The target is the copper resistance protein CopZ from Actinomycetes.

Target sequence: MSQTRTYQVRGMTCGHCAGAVTAELEKLGGVTAVAVEVVPQGDSPVTVTSTAALTDDAVRAAVAVAGYELVGTPSL

Starting antibody Fv, with heavy chain (HC) and light chain (LC) each numbered sequentially: VH: QVQLQQSAAELARPGASVKMSCKASGYDFTFSVLHWIKQRPGQGLEWIGYILPYFDKTEYNQKFRDKTTLTADKSSSTAYMQLSSLTSEDSAVYYCARLEGGGYGGIYWGQGTLVTVSA VL: QAVVTQESALTTSPGETVTLTCRSSTGAAISDYDVNWVQEKPDHLFTGLIGGTSNRAPGVPARFSGSLIGDKAALTITGAQTEDEAIYFCALIPPNRWVFGGGTKLTVL

The predicted pose of the binder on its target:
């Protein structure tokens, strides 16, 4: 059964940035689709569809490796 | 507020190793990459690499891969850089730096650690 | 391999508007990068000024702005002040590998 979640990612300003985030998220097990809407000067929604439950920590780490940050997730 | 406090200057001989530290506060150390940068007079700034403390993920500029080792201690929010097989080319100021939101929220720099390699 | 080019030196006067530029030499459009601007003052004091090409970092004076002009990134200081005498570096950052320009020494006479 597929699950779809949308995350907010800060710092993306370009299409190349979206490609980097997509590539890192696609490395996570079970990910079947990633959709990025780049919002320059703000937070960009990133929608992830997967066949397995993803932890917020796994998604957060993948986004960090791409050079950006999740926002609006549990802190600390 | 974000603070990066670096360890004191190092004086070392050629062939030795040094390990410097960068203590972070004011942000989520575990889930943010921390970058390291070298500054030599006349050579500007060079990016060394980064570490993501969550699972010790590192990436290195190829020039520095055999020179440097990046580690982190999540419990103390402290990152480390070890330089090995020192030469005079390693004499520089070394910085840790954090990008907030890919740089969107700014770049926060440590005060630098001077390494001097002399015979 | 990417080379990032900046003016080596510029001179301005207090109250003037000055623009520093940053260009990639590899043919990739500068718009494909997040461009960051940092200021270096004596004694190796670095301050991040602009991130994401145009976003002013918190606490940075409003006279600093970032933009794209043609194939270059630009840092503009509107109404330069004597304390703005410094070295200014641009950095191309995404993907998560940094490439710095050589720095521009700005003199304010």
């Amino acid at each position: 059964m597929s699950q779809t979640r949308t995350y907010q990612v800060r710092g993306m300003t370009c299409g190349h940035c979206a490609g980097a985030v997509t590539a890192e998220l696609e490395k996570l097990g079970g990910v079947t689709a990633v959709a990025v809407e780049v919002v320059p000067q703000g937070d960009s929604p990133v929608t992830v569809t997967s066949t397995a439950a993803l932890t917020d920590d796994a998604v957060r780490a993948a986004v960090a490796v791409a050079g950006y940050e999740l926002v609006g997730t549990p802190s600390l | 507020q974000v603070q990066l406090q670096q360890s004191a200057a190092e004086l070392a001989r050629p062939g030795a190793s040094v390990k410097m530290s960068c203590k972070a506060s004011g942000y989520d150390f575990t889930f943010s990459v921390l970058h390291w940068i070298k500054q030599r007079p006349g050579q500007g700034l060079e990016w060394i690499g980064y570490i993501l403390p969550y699972f010790d993920k590192t990436e290195y500029n190829q020039k520095f891969r055999d020179k440097t080792t990046l580690t982190a201690d999540k419990s103390s929010s402290t990152a480390y850089m070890q330089l090995s097989s020192l030469t005079s080319e390693d004499s520089a100021v070394y910085y840790c730096a954090r990008l907030e939101g890919g740089g969107y929220g700014g770049i926060y720099w440590g005060q630098g650690t001077l390494v001097t390699v002399s015979a | 391999q990417a080379v990032v080019t900046q003016e080596s030196a510029l001179t301005t006067s207090p109250g003037e508007t000055v623009t520093l530029t940053c260009r990639s030499s590899t043919g990739a459009a500068i718009s494909d990068y997040d461009v960051n601007w940092v200021q270096e003052k004596p004694d190796h004091l670095f301050t991040g000024l602009i991130g994401g090409t145009s976003n002013r970092a918190p606490g940075v004076p409003a006279r600093f702005s970032g933009s794209l002009i043609g194939d270059k990134a630009a840092l503009t200081i509107t109404g330069a002040q004597t304390e703005d005498e410094a070295i200014y570096f641009c950095a191309l950052i995404p993907p998560n590998r940094w490439v710095f320009g050589g720095g521009t020494k700005l003199t304010v006479l």

All structures and binding changes described here come from computational prediction, not from experiment.

The first design combines HC V33Y and HC L99Y. HC Val33 grazes the target's Ala64, while HC Leu99 has no steady contact. Predicted affinity falls sharply, and no reliable complex emerges. Two aromatic rings may be too bulky here, though their effects cannot be separated.

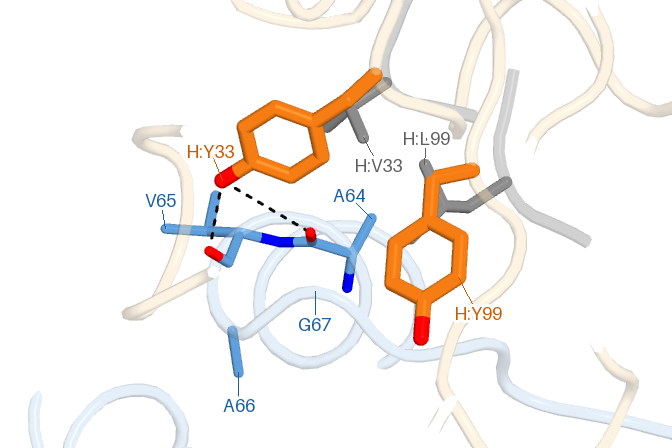
HC V33Y and L99Y near target Ala64 to Gly67, with old side chains gray, new ones orange and target residues blue. The close-ups each come from a single predicted structure, whose polar contacts are dashed; only those that persist from model to model count as bonds in the text.

HC Y50R, HC L52R and LC P95A come next. HC Tyr50 brushes target Val65, HC Leu52 packs against Ala61 and Ala64, and LC Pro95 makes no lasting contact. This is a far poorer predicted binder, without a dependable pose. The nonpolar helix face probably offers arginine nothing to pair with.

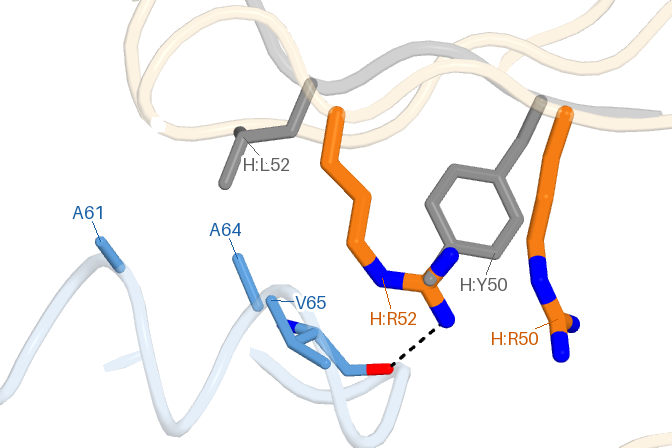
HC L52R and Y50R near target Ala61, Ala64 and Val65.

LC D32G and LC P94R replace an aspartate that skims target Cys14 and His16 and a proline with no regular partner. Predicted affinity rises, and this design becomes the parent. LC Arg94 packs against His16, which LC Gly32 only brushes. HC Tyr104 gains a hydrogen bond to the Met12 backbone, and HC Leu52 shifts from Ala64 to Val65. Either the added reach or the removal of the aspartate could account for the gain.

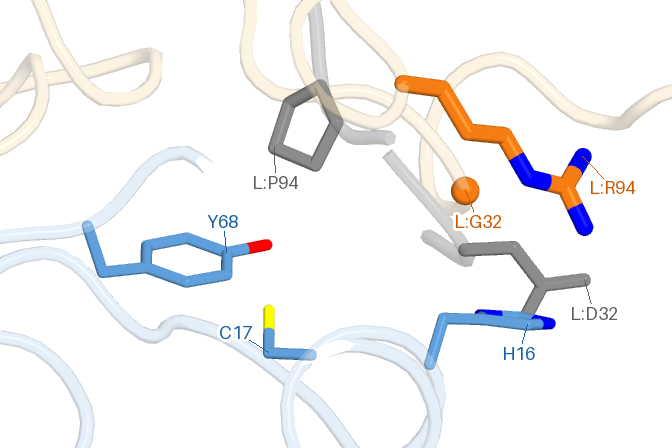
LC P94R and D32G near target His16, Cys17 and Tyr68.

HC V33S is paired with LC S54G. In the parent, HC Val33 rests on target Ala64 and LC Ser54 hydrogen-bonds to Gln41. The pair is expected to hurt badly, leaving the binding mode uncertain. Giving up a hydrophobic contact and a hydroxyl together is a plausible cause.

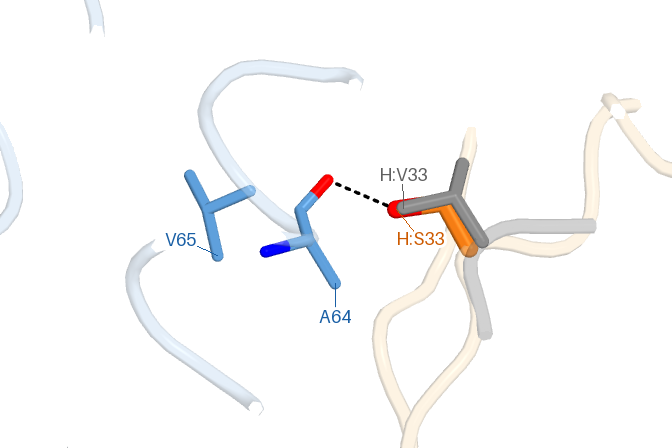
HC V33S near target Ala64 and Val65.

Another design makes HC L52Y, LC D34R and LC N96S. HC Leu52 lies against target Ala61 and Val65, and LC Asp34 hydrogen-bonds to Thr13. LC Asn96 bonds to the backbone of Ala64 and Val65 and packs on Gly67. Predicted affinity drops steeply, with no trustworthy pose. Serine may be too short to replace the amide, but the larger tyrosine and the charge reversal are also suspects.

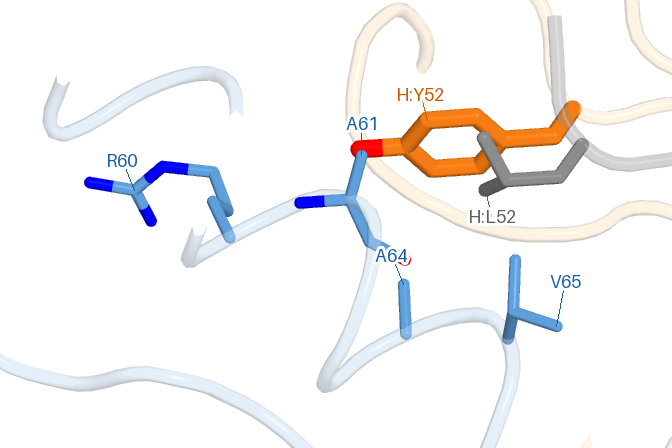
HC L52Y near target Arg60, Ala61, Ala64 and Val65.

HC F31W, V33I and R98Y alter a phenylalanine lying on target Asp57 and Arg60, the valine on Ala64, and an arginine only just reaching Glu69. The result is a much poorer predicted binder that cannot be placed with confidence. Added bulk against the helix, or lost positive charge near Glu69, may be responsible.

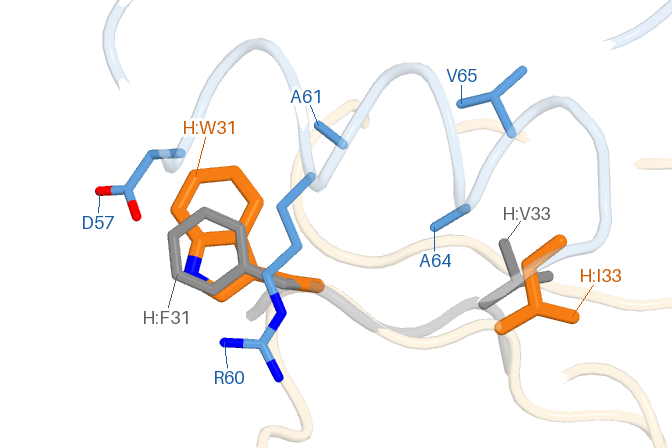
HC F31W and V33I near target Asp57, Arg60, Ala61, Ala64 and Val65.

HC F55Y and LC P95L change a phenylalanine packed on target Ala61 and Val65 and a proline now resting on Ala20. Together they are expected to help, and both are carried forward. HC Tyr55 only grazes Ala61 and Val65, LC Leu95 lightly touches Ala20 and Ala66, and HC Leu52 leaves Val65. These lighter contacts do not explain the gain.

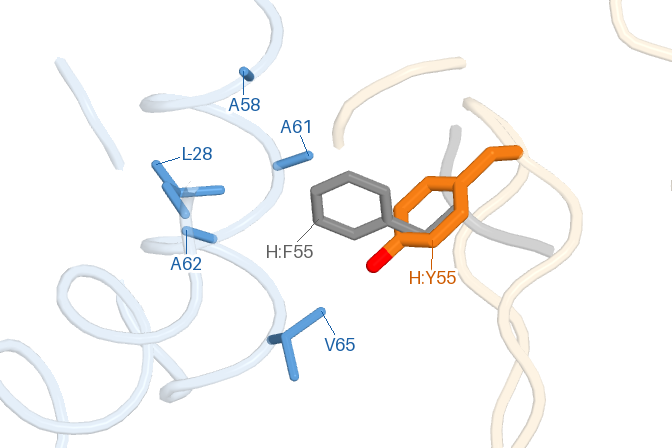
HC F55Y near target Leu28, Ala58, Ala61, Ala62 and Val65.

In LC S31L with LC G52I, the serine has no steady partner and the glycine skims target Thr13. Predicted affinity falls, so the parent stays. LC Leu31 finds no partner either. LC Ile52 packs on Gly11 and Thr13, but HC Tyr104 loses its contact with Gly11 and its bond to Met12, and HC Gly102 its backbone bond to Glu69. The isoleucine may compete with the heavy chain for space.

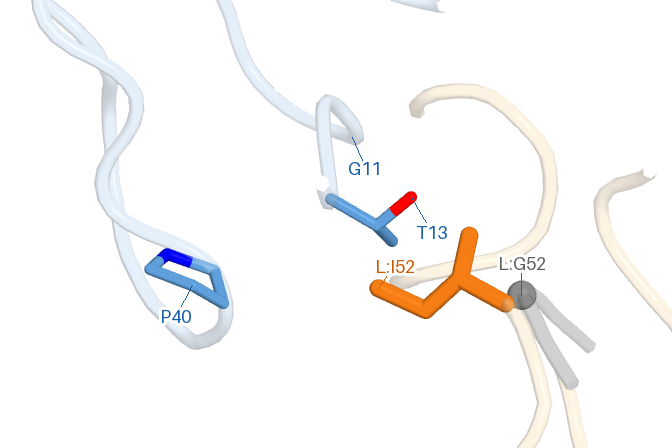
LC G52I near target Gly11, Thr13 and Pro40.

HC F31L, HC Y104R and LC D34N are made together. HC Phe31 covers target Asp57 and Arg60, and LC Asp34 bonds to Thr13. HC Tyr104 packs on Arg10, Gly11, Thr13, Gln41 and Gly42 and bonds to the backbone of Met12, Gln41 and Gly42. This is a better predicted binder and the new parent. HC Leu31 keeps the same partners, while HC Arg104 packs on Arg10, Gly11 and Gln41 and bonds to the backbone of Met12, Pro40 and Gly42. LC Asn34 bonds to the Gly11 backbone, and the backbone of LC Gly32 to Thr13. Arginine and asparagine are good donors for exposed loop carbonyls, which may outweigh HC Glu100 moving close to the like-charged Glu69 and the lost bonds from HC Gly102 to Glu69 and LC Asn55 to Gln41.

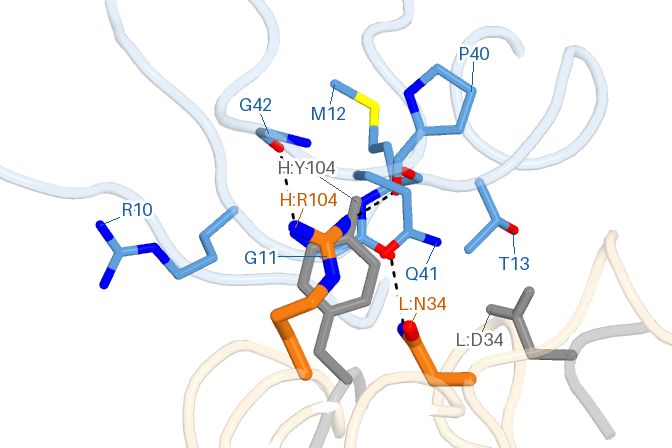
HC Y104R and LC D34N near target Arg10 to Thr13 and Pro40 to Gly42.

HC R104S and LC S31A replace the arginine bridging those two target loops and a serine grazing Thr13. They are expected to hurt. LC Ala31 still grazes Thr13, whereas HC Ser104 keeps only its packing on Arg10, so the missing backbone bonds are the likelier cause.

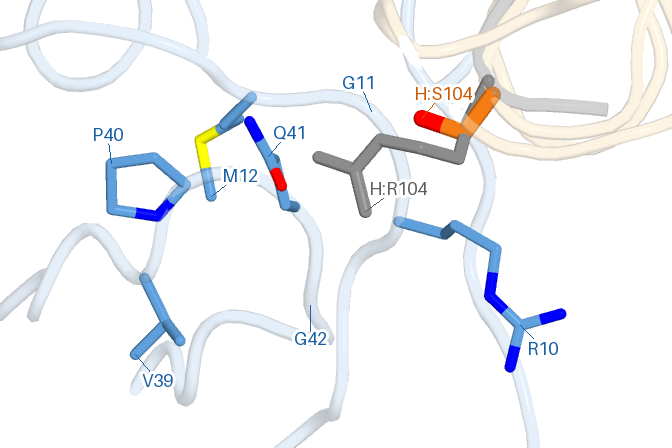
HC R104S near target Arg10 to Met12 and Val39 to Gly42.

HC R104T changes the same arginine, alongside HC Y54E at a tyrosine packed on target Asp57 and Ala61. Predicted affinity falls a long way. HC Thr104 merely brushes Arg10 and Gly11, and HC Glu54 loses steady contact, perhaps repelled by Asp57. The bonds from LC Gly32, Asn34 and Leu95 to the target also disappear.

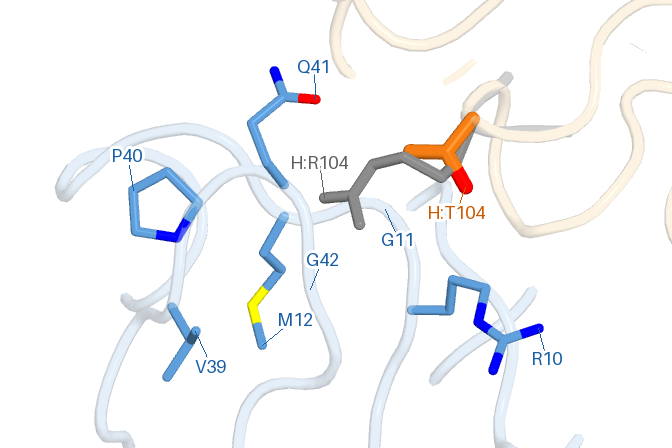
HC R104T near target Arg10 to Met12 and Val39 to Gly42.

LC S31T and LC R94W involve light contacts, the serine's with target Thr13 and the arginine's with Cys14, Cys17 and Tyr68. The design is a poorer predicted binder. LC Thr31 has no steady partner and LC Trp94 only skims His16. The salt bridge from HC Arg98 to Glu69 goes, as do the bonds from LC Gly32 and Asn34, suggesting a shift that spreads across the interface.

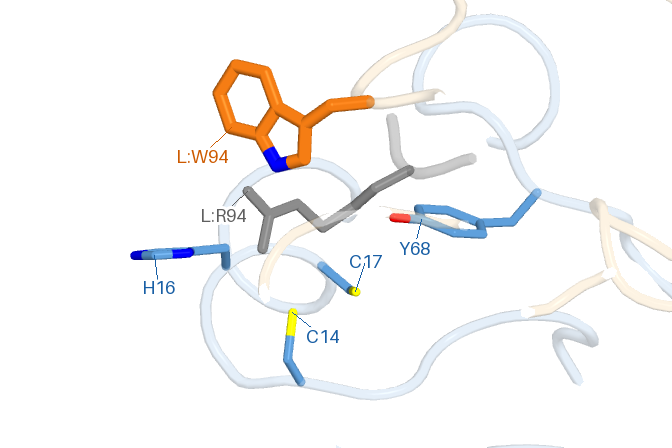
LC R94W near target Cys14, His16, Cys17 and Tyr68.

HC L52Y, G102Q and R104L replace the leucine on target Ala61, a glycine skirting Gly67 to Glu69, and the loop-bridging arginine. Predicted affinity plunges, and no credible complex forms. Leucine cannot supply the arginine's hydrogen bonds, and the other two changes may crowd the target.

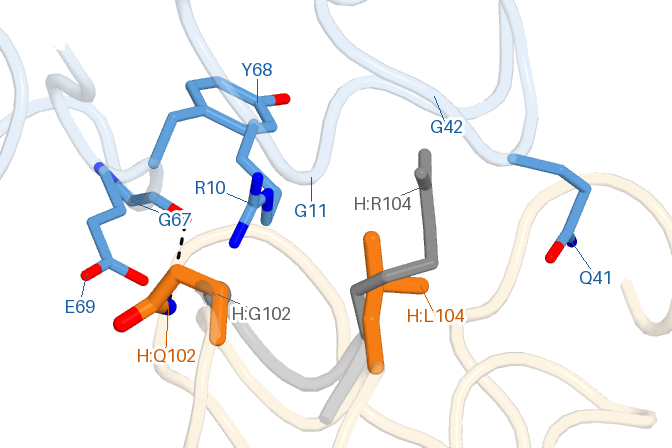
HC R104L and G102Q near target Arg10, Gly11, Gln41, Gly42 and Gly67 to Glu69.

HC Y54L, HC R104K and LC S54I alter the tyrosine on target Asp57 and Ala61, the same arginine, and a serine just touching Gln41. The combination is expected to hurt greatly. HC Leu54 retains only Asp57, LC Ile54 has no steady contact, and the Glu69 salt bridge is lost. HC Lys104 packs on Gly11 but bonds only to the Pro40 backbone, which suggests that charge alone cannot replace arginine's broad array of donors.

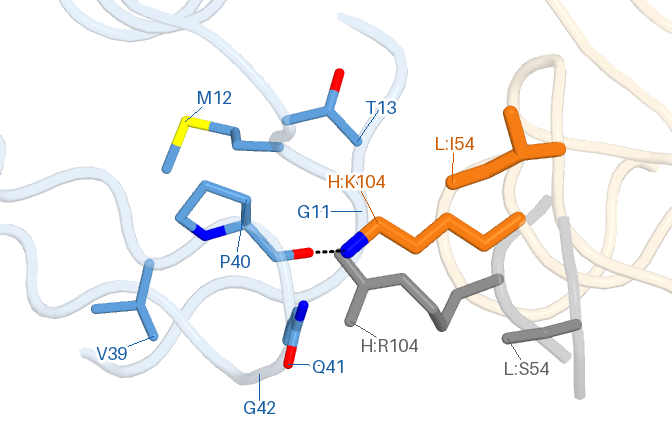
HC R104K and LC S54I near target Gly11 to Thr13 and Val39 to Gly42.

HC G101M and LC Y33L change a glycine whose backbone bonds to target Glu69 and a tyrosine brushing Thr13. A far poorer predicted binder results. HC Met101 packs on Arg10 and Glu69 without that bond, and LC Leu33 loses contact. HC Arg98 loses its salt bridge and HC Arg104 leaves Arg10, as though the methionine displaces them.

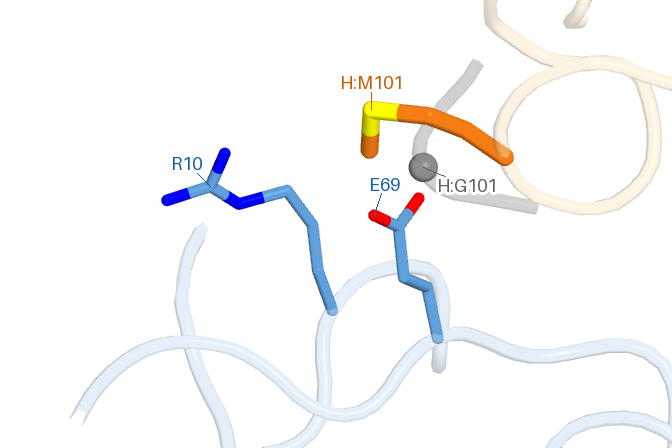
HC G101M near target Arg10 and Glu69.

LC S31N, Y33D and G52E modify a serine and a tyrosine that graze target Thr13 and a glycine that grazes Gln41. Predicted affinity declines heavily. LC Asn31 has no steady contact and LC Asp33 stays marginal, while LC Glu52 packs on Thr13 and Gln41 and hydrogen-bonds to the latter. HC Arg104, however, loses Gly11 and its bonds to Met12 and Pro40. As with isoleucine, a side chain at LC position 52 seems to gain contacts at the heavy chain's expense.

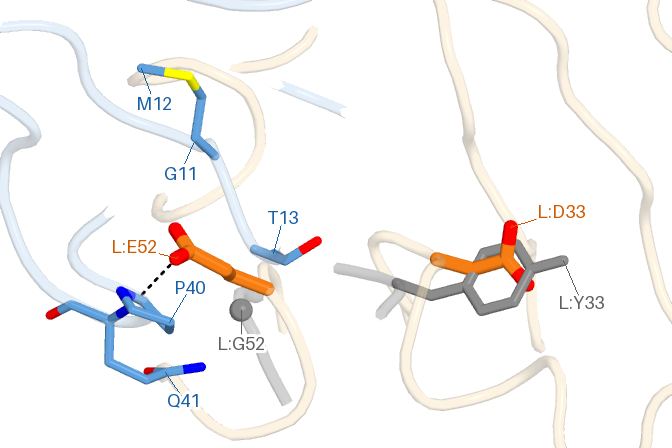
LC G52E and Y33D near target Gly11 to Thr13, Pro40 and Gln41.

LC G52Y changes that glycine beside target Gln41, and LC N96L replaces the asparagine bonded to the Ala64 and Val65 backbone. They are expected to hurt severely, and the pose becomes unreliable. Crowding is again possible, and leucine cannot donate to the carbonyls at the end of the helix.

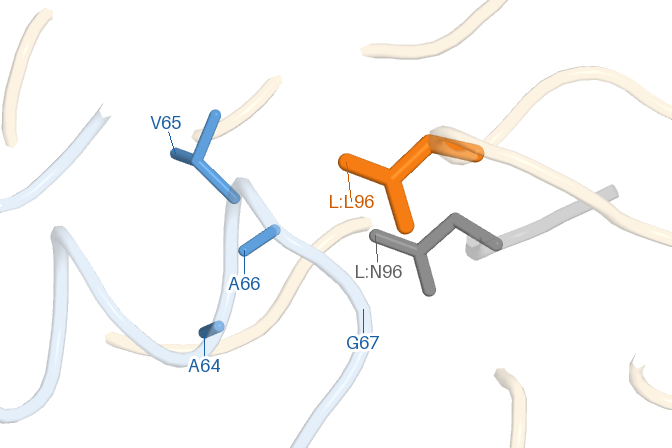
LC N96L near target Ala64 to Gly67.

HC L31W and HC R104L replace the leucine on target Asp57 and Arg60 and the arginine bonded to Met12, Pro40 and Gly42. Predicted affinity is much lower. HC Trp31 keeps the leucine's partners and adds Ala61, while HC Leu104 packs on Gly11 and Gln41 without hydrogen bonds. The Glu69 salt bridge also breaks. Extra packing apparently does not repay the lost polar contacts.

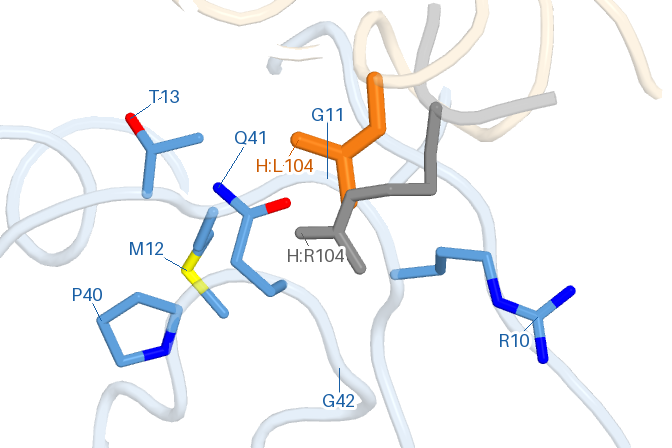
HC R104L near target Arg10 to Thr13 and Pro40 to Gly42.

The best design carries HC F31L, F55Y and Y104R with LC D32G, D34N, P94R and P95L. It is a far better predicted binder than the starting antibody, and its interface is modelled with confidence.

Final sequence: VH: QVQLQQSAAELARPGASVKMSCKASGYDFTLSVLHWIKQRPGQGLEWIGYILPYYDKTEYNQKFRDKTTLTADKSSSTAYMQLSSLTSEDSAVYYCARLEGGGRGGIYWGQGTLVTVSA VL: QAVVTQESALTTSPGETVTLTCRSSTGAAISGYNVNWVQEKPDHLFTGLIGGTSNRAPGVPARFSGSLIGDKAALTITGAQTEDEAIYFCALIRLNRWVFGGGTKLTVL

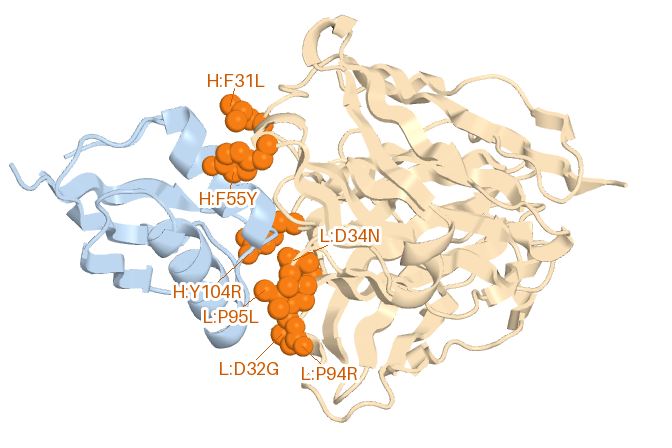
The final complex, with the target pale blue, the binder pale orange and side chains that differ from the start as orange spheres.

Because every design combines changes, the preferences at single positions remain inferences. Along the target helix from Asp57 to Val65, the predictions favor close, largely nonpolar packing from HC Leu31, Val33, Leu52, Tyr54 and Tyr55, with HC Lys57 lying on Val65. At the end of that helix they favor the amide of LC Asn96, with LC Leu95 against Tyr68. Glu69 is served by the positive charge of HC Arg98 and the backbone of HC Gly101.

The target loops around Gly11 and Gln41 call for backbone hydrogen bonds. The predictions favor a long donor at HC position 104, ideally arginine, supported by LC Asn34 and Gly32. They disfavor short or purely hydrophobic residues at HC position 104, added bulk or charge at HC position 52, and replacing HC Val33 or LC Asn96. They also favor keeping glycine at HC position 101 and LC position 52, where side chains make new contacts but appear to disrupt more valuable ones.